# Antibody Fv design against a bAvd-like domain-containing protein from Eubacteriales

Target sequence: MQQEKFKVIGYIRNLINNVDKNLENFPKKDIEIKNRIRNSSYDLLELAYEANTTEDDGIKISIINKCIAKAKIIDFLVNLSYEKQIINNKRYIKFGESIDEIIKYLVGWKKSIKNQ

Starting Fv, numbered sequentially along each chain: VH: DVQLQESGPSLVKPSQTLSLTCSVTGDSISSKLGSWIRKFPGNRLEYMGFVYRGRLISYNPSLKSRISITRDTSKNQYYLDLNSVTTEDTATYYCANGIPAYWGQGTLVTVSA VL: DIVLTQSPATLSVTPGNSVSLSCRASQSVGNYLHWYQQKSHESPRLLIKYATTRESGIPSRFSGSGSGTDFTLSINSVETEDFGMYFCQQTDQDPWTFGGGTKLEIK

Computed backbone of the complex, before any changes:
């Protein structure tokens, strides 16, 4: 149960590092997509820390739902970047799997709270 | 817990089509990378190909026009078709999710007259 | 095709000792290199992804290092359950390829 929140925070931090290292060289016309991915990944970490420090279960679950929504927006922007041919197959797969892991552990974290 | 299970024939005659099904339980395949890998006698692994989110399909060029990998998200299944098999296609066939992170138990397929 | 050469082919070790397994790529694969363990009559198990990231549930005695063309899987204090085959795999360029494997066996 506690493993889920440790894993998700670690995976989010790893996503941020990968965004910094692997989403270089966006065309000028698409730079806002890159900036939005980066900023949304920072927002996601902030929300995850907020959920972790919140004691009320109802509020904690609400914040985790916002984390999931934010992860889905990042996933959409990564898909858009692939459709625009800005990122290649290996990066598309790597980011997609990273986001899927984050969502998996966020859902697990939410379920662990509900079962209390 | 994600579990993958291969099913299909264990014996196929040369020139026929090998068809395998991978049934996945414990998670949806819709956003996952689905792969087929085979292990030949002598422990050599060959990555056959993958399908990703219904958008990206990649096949090993050595299998080129003989291979087809498909999926059905409503049944949560992946499929492998390998046409025109020969005895050199005798191997243990695995399906997998991820890069790959979760593997099926494998199914031995023998191609023999 | 990118060729992954694993060495040694067989490595004999006494439990409690540490080992390093090598994987060399015929051209750079960046960090798109993964390590698997396969014990007799079992399916492969992912140990390390993207050269250095340990998969969830994998003991900390397993670690990966390297980038580009030269990669190492390290096992500190080998345990009896660690014996089996170890494979590297690259996912940088199509087709994705595996190394030939290293057999880790009891000395």
């Amino acid at each position: 149960m506690q493993q889920e929140k440790f894993k998700v925070i670690g995976y989010i931090r790893n996503l941020i590092n990968n965004v910094d290292k692997n989403l270089e060289n966006f065309p000028k016309k698409d730079i806002e997509i890159k900036n939005r991915i980066r900023n949304s990944s920072y927002d996601l970490l902030e929300l995850a820390y907020e959920a972790n420090t919140t004691e009320d279960d109802g509020i904690k679950i609400s914040i985790i739902n916002k984390c999931i929504a934010k992860a889905k927006i990042i996933d959409f922007l990564v898909n858009l970047s692939y459709e625009k041919q800005i990122i290649n197959n290996k990066r598309y797969i790597k980011f997609g799997e990273s986001i899927d892991e984050i969502i998996k552990y966020l859902v697990g974290w939410k379920k662990s709270i509900k079962n209390q | 817990d994600v579990q993958l299970q291969e099913s299909g024939p264990s014996l196929v005659k040369p020139s026929q089509t090998l068809s395998l099904t991978c049934s996945v339980t414990g998670d949806s395949i819709s956003s996952k990378l689905g792969s087929w890998i085979r292990k030949f006698p002598g422990n050599r692994l060959e990555y056959m190909g993958f399908v990703y989110r219904g958008r990206l399909i990649s096949y090993n060029p050595s299998l080129k026009s003989r291979i087809s990998i498909t999926r059905d998200t409503s049944k949560n299944q992946y499929y492998l078709d390998l046409n025109s098999v020969t005895t050199e296609d005798t191997a243990t066939y695995y399906c997998a999710n991820g890069i790959p992170a979760y593997w099926g138990q494998g199914t031995l397929v023998t191609v023999s007259a | 095709d990118i060729v992954l050469t694993q060495s040694p082919a067989t490595l004999s070790v006494t439990p409690g000792n540490s080992v390093s397994l090598s994987c060399r790529a015929s051209q750079s694969v960046g960090n798109y290199l993964h390590w698997y363990q396969q014990k007799s009559h079992e399916s492969p198990r992912l140990l390390i992804k993207y050269a250095t990231t340990r998969e969830s549930g994998i003991p900390s005695r397993f670690s990966g290092s390297g980038s580009g063309t030269d990669f190492t899987l390290s096992i500190n204090s080998v345990e009896t359950e660690d014996f089996g085959m170890y494979f590297c795999q690259q996912t940088d360029q199509d087709p994705w390829t595996f190394g030939g494997g290293t057999k880790l066996e009891i000395k």

All structures were models, and every effect on binding was predicted by scoring their interfaces rather than measured.

## VH Tyr52Thr and VL Tyr32Lys

VH Tyr52Thr with VL Tyr32Lys was predicted to bind worse than the starting sequence, which was kept. VH Tyr52 had rested against target Tyr92 and Ile93, and VL Tyr32 against target Lys90 and Lys94. The Fv now docked differently, with Thr52 hydrogen-bonded to target Asn79 and Lys32 to the backbone of target Lys84. Removing both rings probably loosened the original fit.

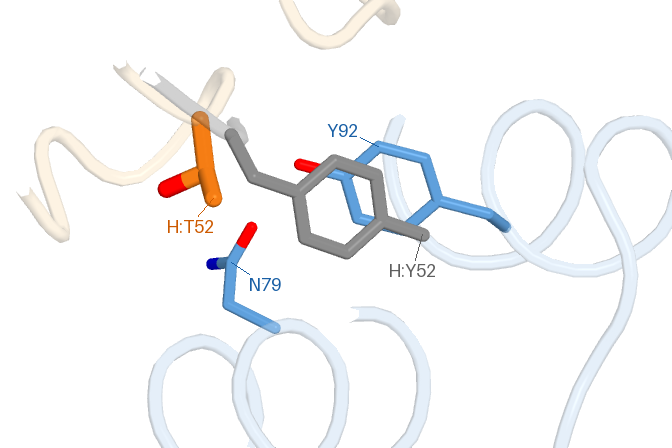
VH Tyr52Thr near target Asn79 and Tyr92, with the old binder laid onto the new pose (old side chain gray, new orange, target residues blue). Dashes in these pictures mark polar contacts in a single prediction; only those that persist from model to model count as bonds in the text.

## VH Gly54Asp and VL Gly30Glu/Tyr32Phe

Predicted affinity was higher with VH Gly54Asp and VL Gly30Glu/Tyr32Phe, and this candidate became the parent sequence. In CDR-L1, where glycine had made no steady contact, Glu30 formed salt bridges with target Lys90 and Arg91. Phe32 preserved the ring's contacts with target Lys90 and Lys94. VH position 54 stayed free of stable contacts, and VH Arg53 lost its hydrogen bond to target Asn79. The new charge pairing was the likeliest benefit, though it was not isolated.

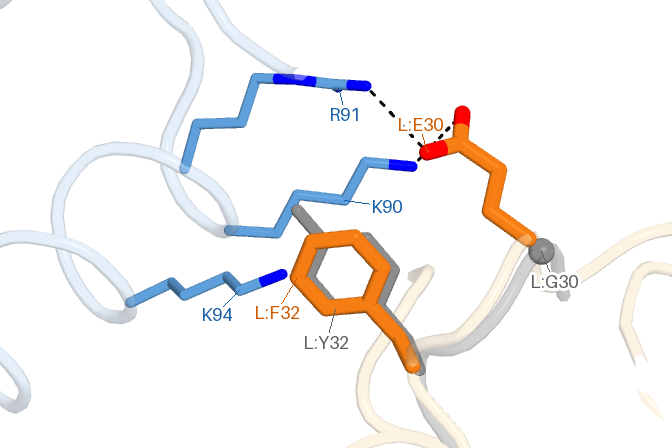
VL Gly30Glu/Tyr32Phe beside target Lys90, Arg91 and Lys94.

## VH Tyr52Leu/Leu56Arg

VH Tyr52Leu/Leu56Arg was computed to be strongly unfavorable, and the parent sequence stood. These CDR-H2 residues had both touched target Ile93, with Tyr52 also reaching Tyr92 and Leu56 reaching Asn89. The candidate could not be placed reliably, but exchanging a ring for a smaller group and a leucine for a charge may have disrupted this nonpolar cluster.

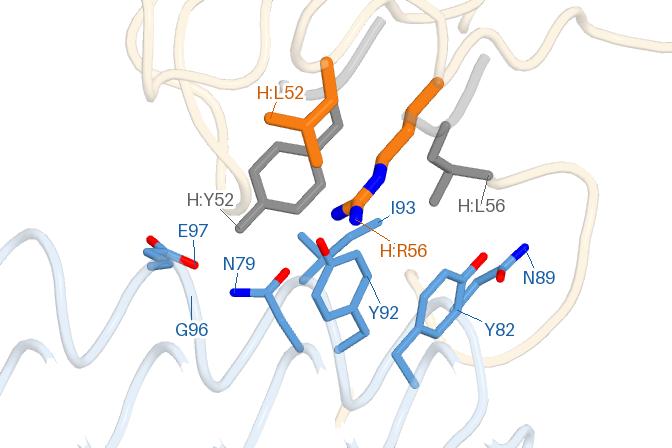
VH Tyr52Leu/Leu56Arg laid onto the earlier design's pose, near target Asn89, Tyr92 and Ile93.

## VH Phe50Pro/Leu56Asp

With VH Phe50Pro/Leu56Asp, predicted binding was much weaker, and neither replacement was kept. Both original side chains had lain against target Ile93. No dependable complex emerged. Proline could have distorted the backbone, while aspartate is costly to bury beside a hydrocarbon side chain.

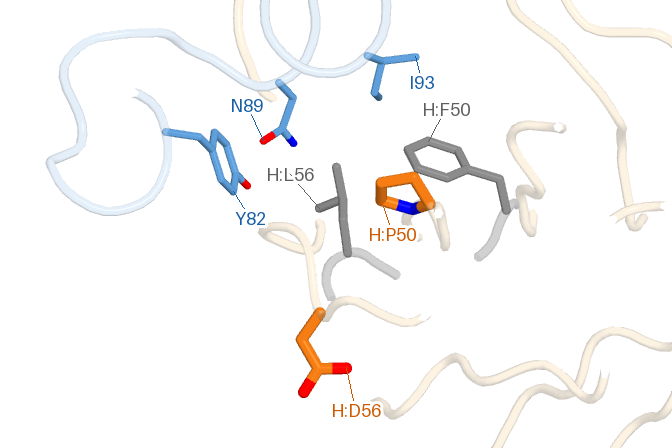
VH Phe50Pro/Leu56Asp with target Tyr82, Asn89 and Ile93.

## VH Arg53Asn and VL Asp92Thr

The candidate carrying VH Arg53Asn and VL Asp92Thr was inferior by the score and was set aside. VH Arg53 had formed a salt bridge with target Asp75, and VL Asp92, in CDR-L3, one with target Lys90. Asn53 instead hydrogen-bonded to target Tyr92, and Thr92 to Lys90. Neutral hydrogen bonds apparently did not compensate for the lost charge pairs.

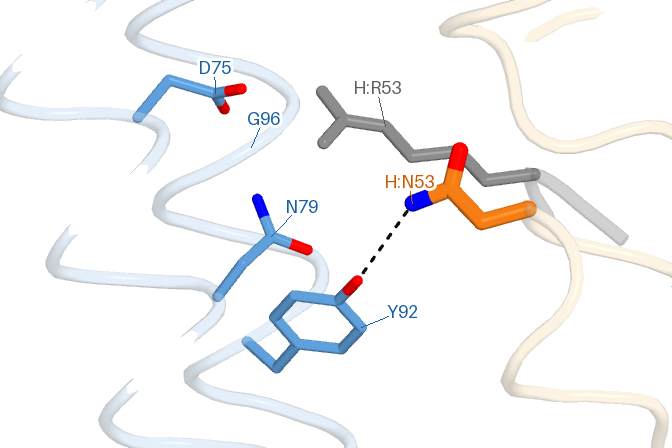
VH Arg53Asn among target Asp75, Asn79, Tyr92 and Gly96.

## VL Asn31Asp/Gln93Ser

VL Asn31Asp/Gln93Ser was predicted to bind better and became the parent sequence. Asn31 had only grazed target Lys94, whereas the similarly sized Asp31 formed salt bridges with target Lys21 and Lys94. VL position 93 had no steady contact before or after. The gain therefore probably came from matching CDR-L1 more closely to the positive surface opposite it.

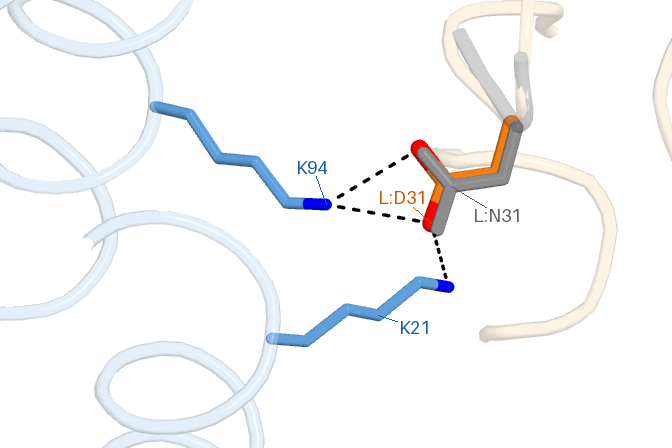
VL Asn31Asp with target Lys21 and Lys94.

## VH Tyr52Ala/Arg53Leu and VL Phe32Trp/Ser56Leu

Predicted affinity was far lower for VH Tyr52Ala/Arg53Leu with VL Phe32Trp/Ser56Leu, so the parent sequence remained. The replacements removed the ring beside target Tyr92 and Ile93, the charge paired with target Asp75 and the serine hydrogen-bonded to target Lys7. They also enlarged the ring against target Lys90 and Lys94. With the docking uncertain, no single cause could be assigned.

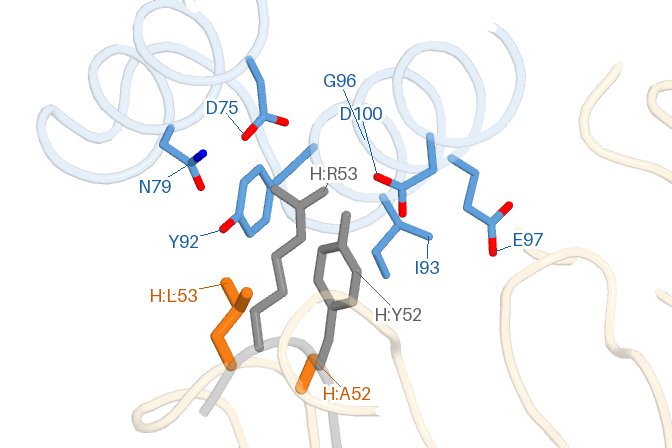
VH Tyr52Ala/Arg53Leu laid onto the earlier design's pose, near target Asp75, Tyr92 and Ile93.

## VH Tyr52Ile/Tyr102Phe and VL Asp92Leu

VH Tyr52Ile/Tyr102Phe with VL Asp92Leu was greatly inferior by the score, gave no trustworthy binding mode and was dropped. VH Tyr102 had no steady contact in the parent sequence, so suspicion fell on the other replacements. Branched isoleucine may have fitted target Tyr92 and Ile93 less well than a flat ring, and leucine could not pair with the charge of target Lys90.

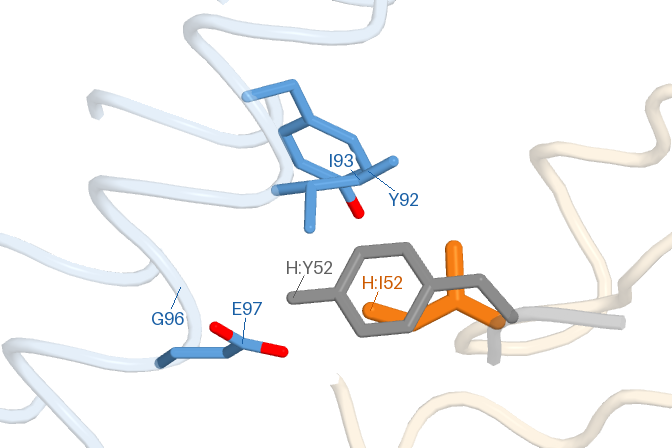
VH Tyr52Ile near target Tyr92, Ile93, Gly96 and Glu97.

## VH Tyr52Phe/Arg53Thr

Predicted binding was weaker for VH Tyr52Phe/Arg53Thr, which was not adopted. Phe52 retained the contacts with target Tyr92 and Ile93 and added Gly96, suggesting that this packing did not need the hydroxyl. Thr53 traded the salt bridge with target Asp75 for a hydrogen bond to Tyr92, as asparagine had, and was the more likely liability.

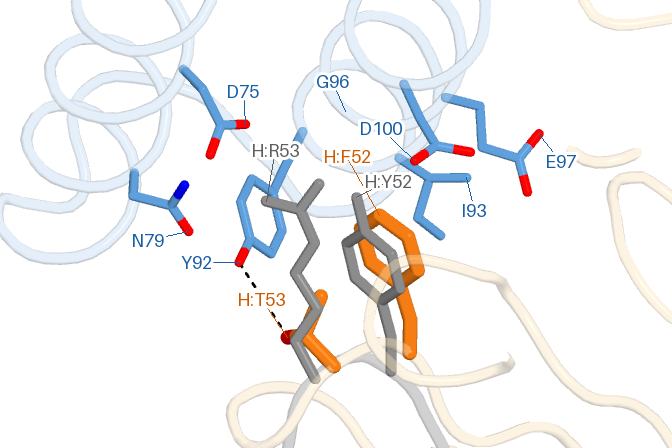
VH Tyr52Phe/Arg53Thr with target residues including Asp75, Tyr92, Ile93 and Gly96.

## VH Phe50Asn/Ile99Leu and VL Phe32Tyr/Tyr50Phe

Combining VH Phe50Asn/Ile99Leu with VL Phe32Tyr/Tyr50Phe was computed to be unfavorable, leaving the parent sequence unchanged. VH Asn50 lost the contact with target Ile93. In CDR-H3, Leu99 kept a backbone hydrogen bond to target Glu97 but no longer nestled against Ile93 and Glu97. Both VL rings held their lysine contacts, and Tyr32 added a hydrogen bond to target Arg91. The thinner cover over Ile93 best explained the result.

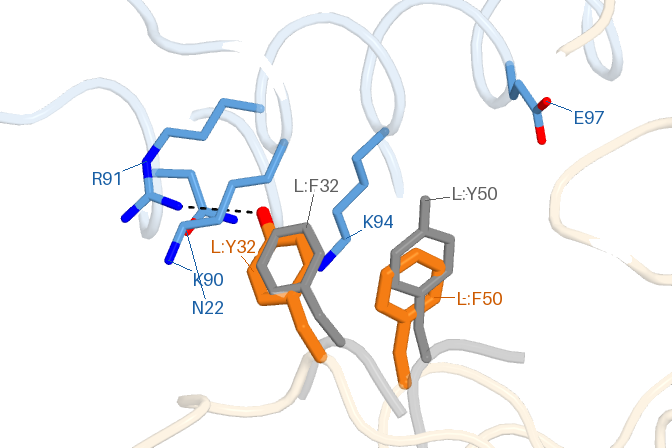
VL Phe32Tyr/Tyr50Phe near target Lys90, Arg91, Lys94 and Glu97.

## VH Ser31Gly/Leu33Ile/Tyr52Met and VL Phe32Trp

VH Ser31Gly/Leu33Ile/Tyr52Met with VL Phe32Trp was predicted to bind much worse and was discarded. In the parent sequence, VH Ser31 had hydrogen-bonded to target Asp100, VH Leu33 and Tyr52 had met target Ile93, and VL Phe32 had lain along target Lys90 and Lys94. The new complex was too uncertain to interpret, although it again lacked a ring at VH position 52.

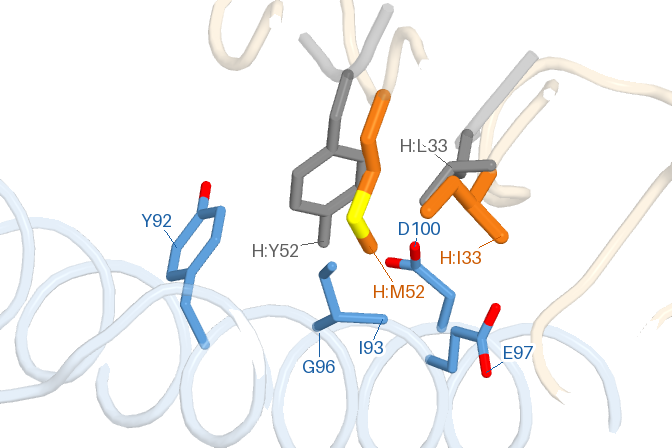
VH Leu33Ile/Tyr52Met near target Tyr92, Ile93 and Asp100.

## VH Ser31Asn/Ala101Leu and VL Phe32Tyr

For VH Ser31Asn/Ala101Leu with VL Phe32Tyr, predicted affinity was lower, and the parent sequence was retained. VH Asn31 touched target Asp100 without the serine's hydrogen bond. VH position 101 still made no steady contact, and VL Tyr32 matched the contacts of phenylalanine. Elsewhere, VH Arg53 regained its hydrogen bond to target Asn79, but VL Lys49 lost its salt bridge with target Glu101. The losses may have outweighed that gain.

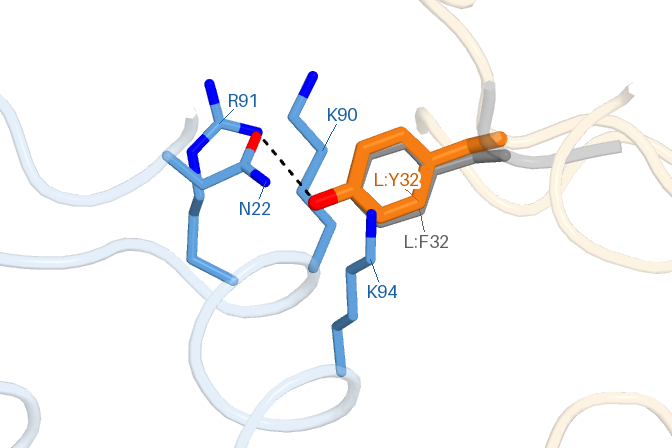
VL Phe32Tyr with target Asn22, Lys90, Arg91 and Lys94.

## VL Phe32Val/Tyr50Gln/Asp92Gly

VL Phe32Val/Tyr50Gln/Asp92Gly proved far inferior by the score and went no further. Phe32 and Tyr50 had both flanked target Lys94, while Phe32 and Asp92 had engaged Lys90. Rings can lie along a lysine's hydrocarbon stem while an acid pairs with its tip. Removing both kinds of support plausibly explained why no convincing complex was found.

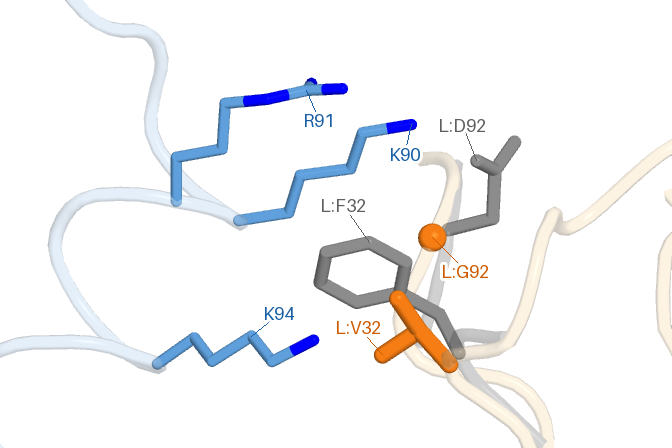
VL Phe32Val/Asp92Gly laid onto the earlier design's pose, beside target Lys90, Arg91 and Lys94.

## VH Phe50Asp and VL Glu30Phe/Tyr50Phe

Much weaker binding was predicted for VH Phe50Asp with VL Glu30Phe/Tyr50Phe, so it was not carried forward. Its docking was unreliable. The replacements put a charge where a ring had met target Ile93 and removed the acid bridging target Lys90 and Arg91. VL Tyr50Phe seemed the least disruptive, having preserved contact with target Lys94 in an earlier candidate.

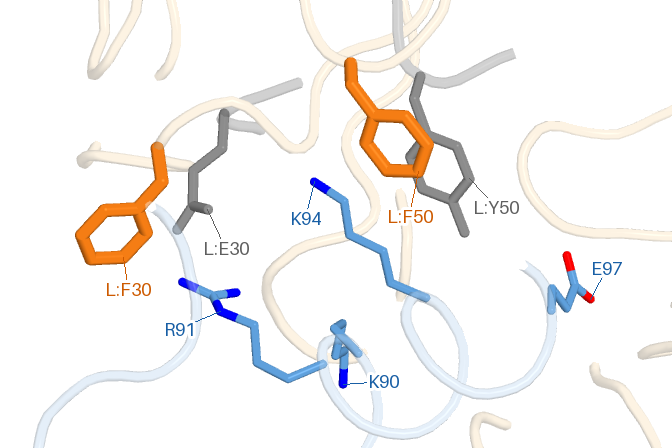
VL Glu30Phe/Tyr50Phe near target Lys90, Arg91, Lys94 and Glu97.

## VL Phe32Trp/Lys49Glu/Asp92Trp

The computed effect of VL Phe32Trp/Lys49Glu/Asp92Trp was highly unfavorable, and the parent sequence stayed. Trp32 extended the ring's contacts to target Arg91, and Trp92 lay against target Lys90 with a backbone hydrogen bond but no salt bridge. VL Glu30 and Asp31 lost their bridges to target Lys90, Arg91 and Lys94, perhaps crowded out by the tryptophans. Framework position 49 lost its bridge to target Glu101, which paired with VH Lys32 instead. Added bulk seemed a poor substitute for charge pairing.

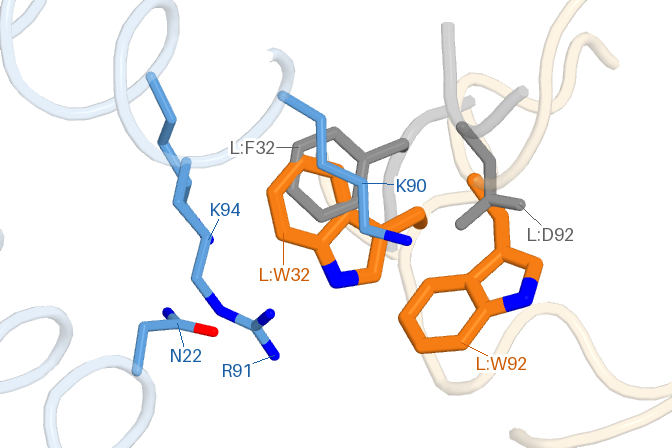
VL Phe32Trp/Asp92Trp with target Asn22, Lys90, Arg91 and Lys94.

## VH Arg53Asn and VL Phe32Glu/Lys49Tyr

VH Arg53Asn with VL Phe32Glu/Lys49Tyr had a much lower predicted affinity and was rejected. It gave up the positive partners of target Asp75 and Glu101, along with the ring against target Lys90 and Lys94. Another acid near those lysines did not rescue the combination, and no well-defined complex was available to separate the effects.

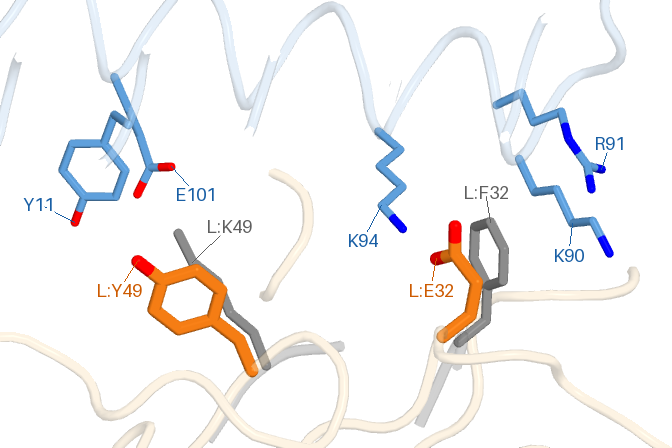
VL Phe32Glu/Lys49Tyr laid onto the earlier design's pose, near target Lys90, Lys94 and Glu101.

## VH Leu56Phe/Ile99Lys and VL Thr91Tyr

The candidate with VH Leu56Phe/Ile99Lys and VL Thr91Tyr was predicted to bind far worse and was not kept. VH Leu56 and Ile99 had both contacted target Ile93, while VL Thr91 had just brushed target Lys90. Larger rings may have crowded the interface, and lysine, despite nearby target Glu97, may have suited Ile93 poorly. The uncertain docking left both ideas unconfirmed.

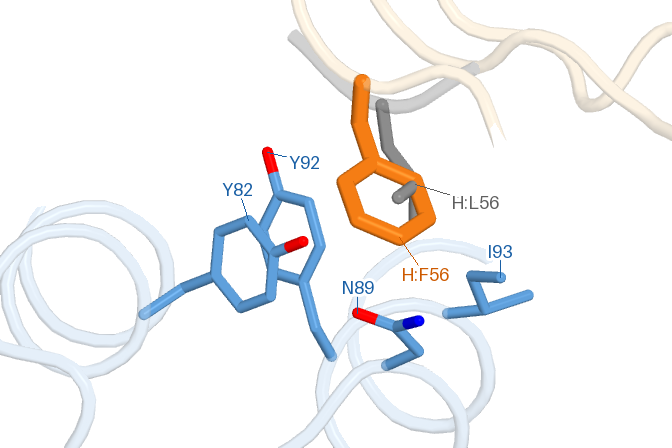
VH Leu56Phe near target Tyr82, Asn89, Tyr92 and Ile93.

## VH Ile29Val/Ser31Arg/Pro100Gly and VL Thr91Ser

VH Ile29Val/Ser31Arg/Pro100Gly with VL Thr91Ser was superior by the score and replaced the parent sequence. In CDR-H1, Ser31 had hydrogen-bonded to target Asp100, whereas the longer, positive Arg31 formed salt bridges with both Asp75 and Asp100. VH positions 29 and 100 still lacked steady contacts, and VL Ser91 only skimmed target Lys90. VL Tyr50 gained a hydrogen bond to target Glu97, while VH Leu33 lost contact with target Ile93. Arg31 was the most plausible contributor, though indirect effects on loop shape remained possible.

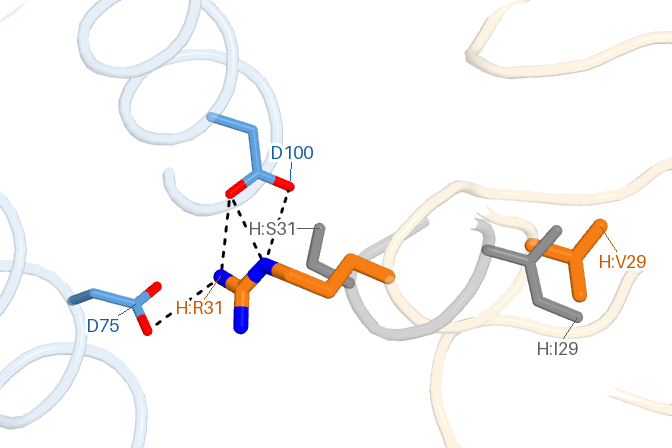
VH Ile29Val/Ser31Arg with target Asp75 and Asp100.

## The resulting Fv

Best sequence overall: VH: DVQLQESGPSLVKPSQTLSLTCSVTGDSVSRKLGSWIRKFPGNRLEYMGFVYRDRLISYNPSLKSRISITRDTSKNQYYLDLNSVTTEDTATYYCANGIGAYWGQGTLVTVSA VL: DIVLTQSPATLSVTPGNSVSLSCRASQSVEDFLHWYQQKSHESPRLLIKYATTRESGIPSRFSGSGSGTDFTLSINSVETEDFGMYFCQQSDSDPWTFGGGTKLEIK

This Fv carried VH Ile29Val/Ser31Arg/Gly54Asp/Pro100Gly and VL Gly30Glu/Asn31Asp/Tyr32Phe/Thr91Ser/Gln93Ser. Its predicted binding was far stronger than that of the starting sequence, and its interface was modelled with confidence.

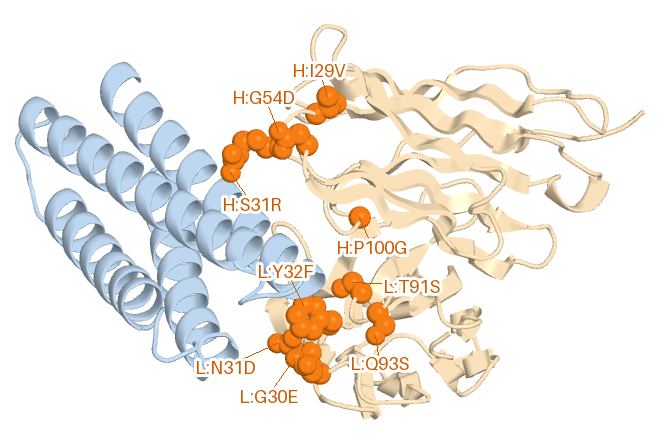
The final complex, with the target pale blue, the Fv pale orange and side chains that differ from the start as orange spheres.

## What the predictions favored

The predictions favored a nonpolar center with charge matching on either side, although replacements always came in groups and individual roles remained inferences. Target Ile93, on a helical face, was covered by VH Phe50, Tyr52 and Leu56 and by VL Trp96. Every candidate that altered one of those VH residues was predicted to bind worse, so the safest choice was to keep rings at 50 and 52 and leucine at 56, along with VH Ile99 against target Glu97.

Target Lys90, Arg91 and Lys94 favored acids at VL 30, 31 and 92, with phenylalanine or tyrosine at VL 32 and 50. Target Asp75 and Asp100 favored arginines at VH 31 and 53. VH Arg55 paired with target Glu83 and VL Lys49 with target Glu101, while VL Glu55 remained an untested like-charge neighbor of Glu101.

Each predicted improvement added salt bridges while leaving the central aromatic contacts in place. The predictions argued against polar or charged side chains over target Ile93, tryptophan or nonaromatic residues at VL 32, and trading established salt bridges for neutral hydrogen bonds or bulk.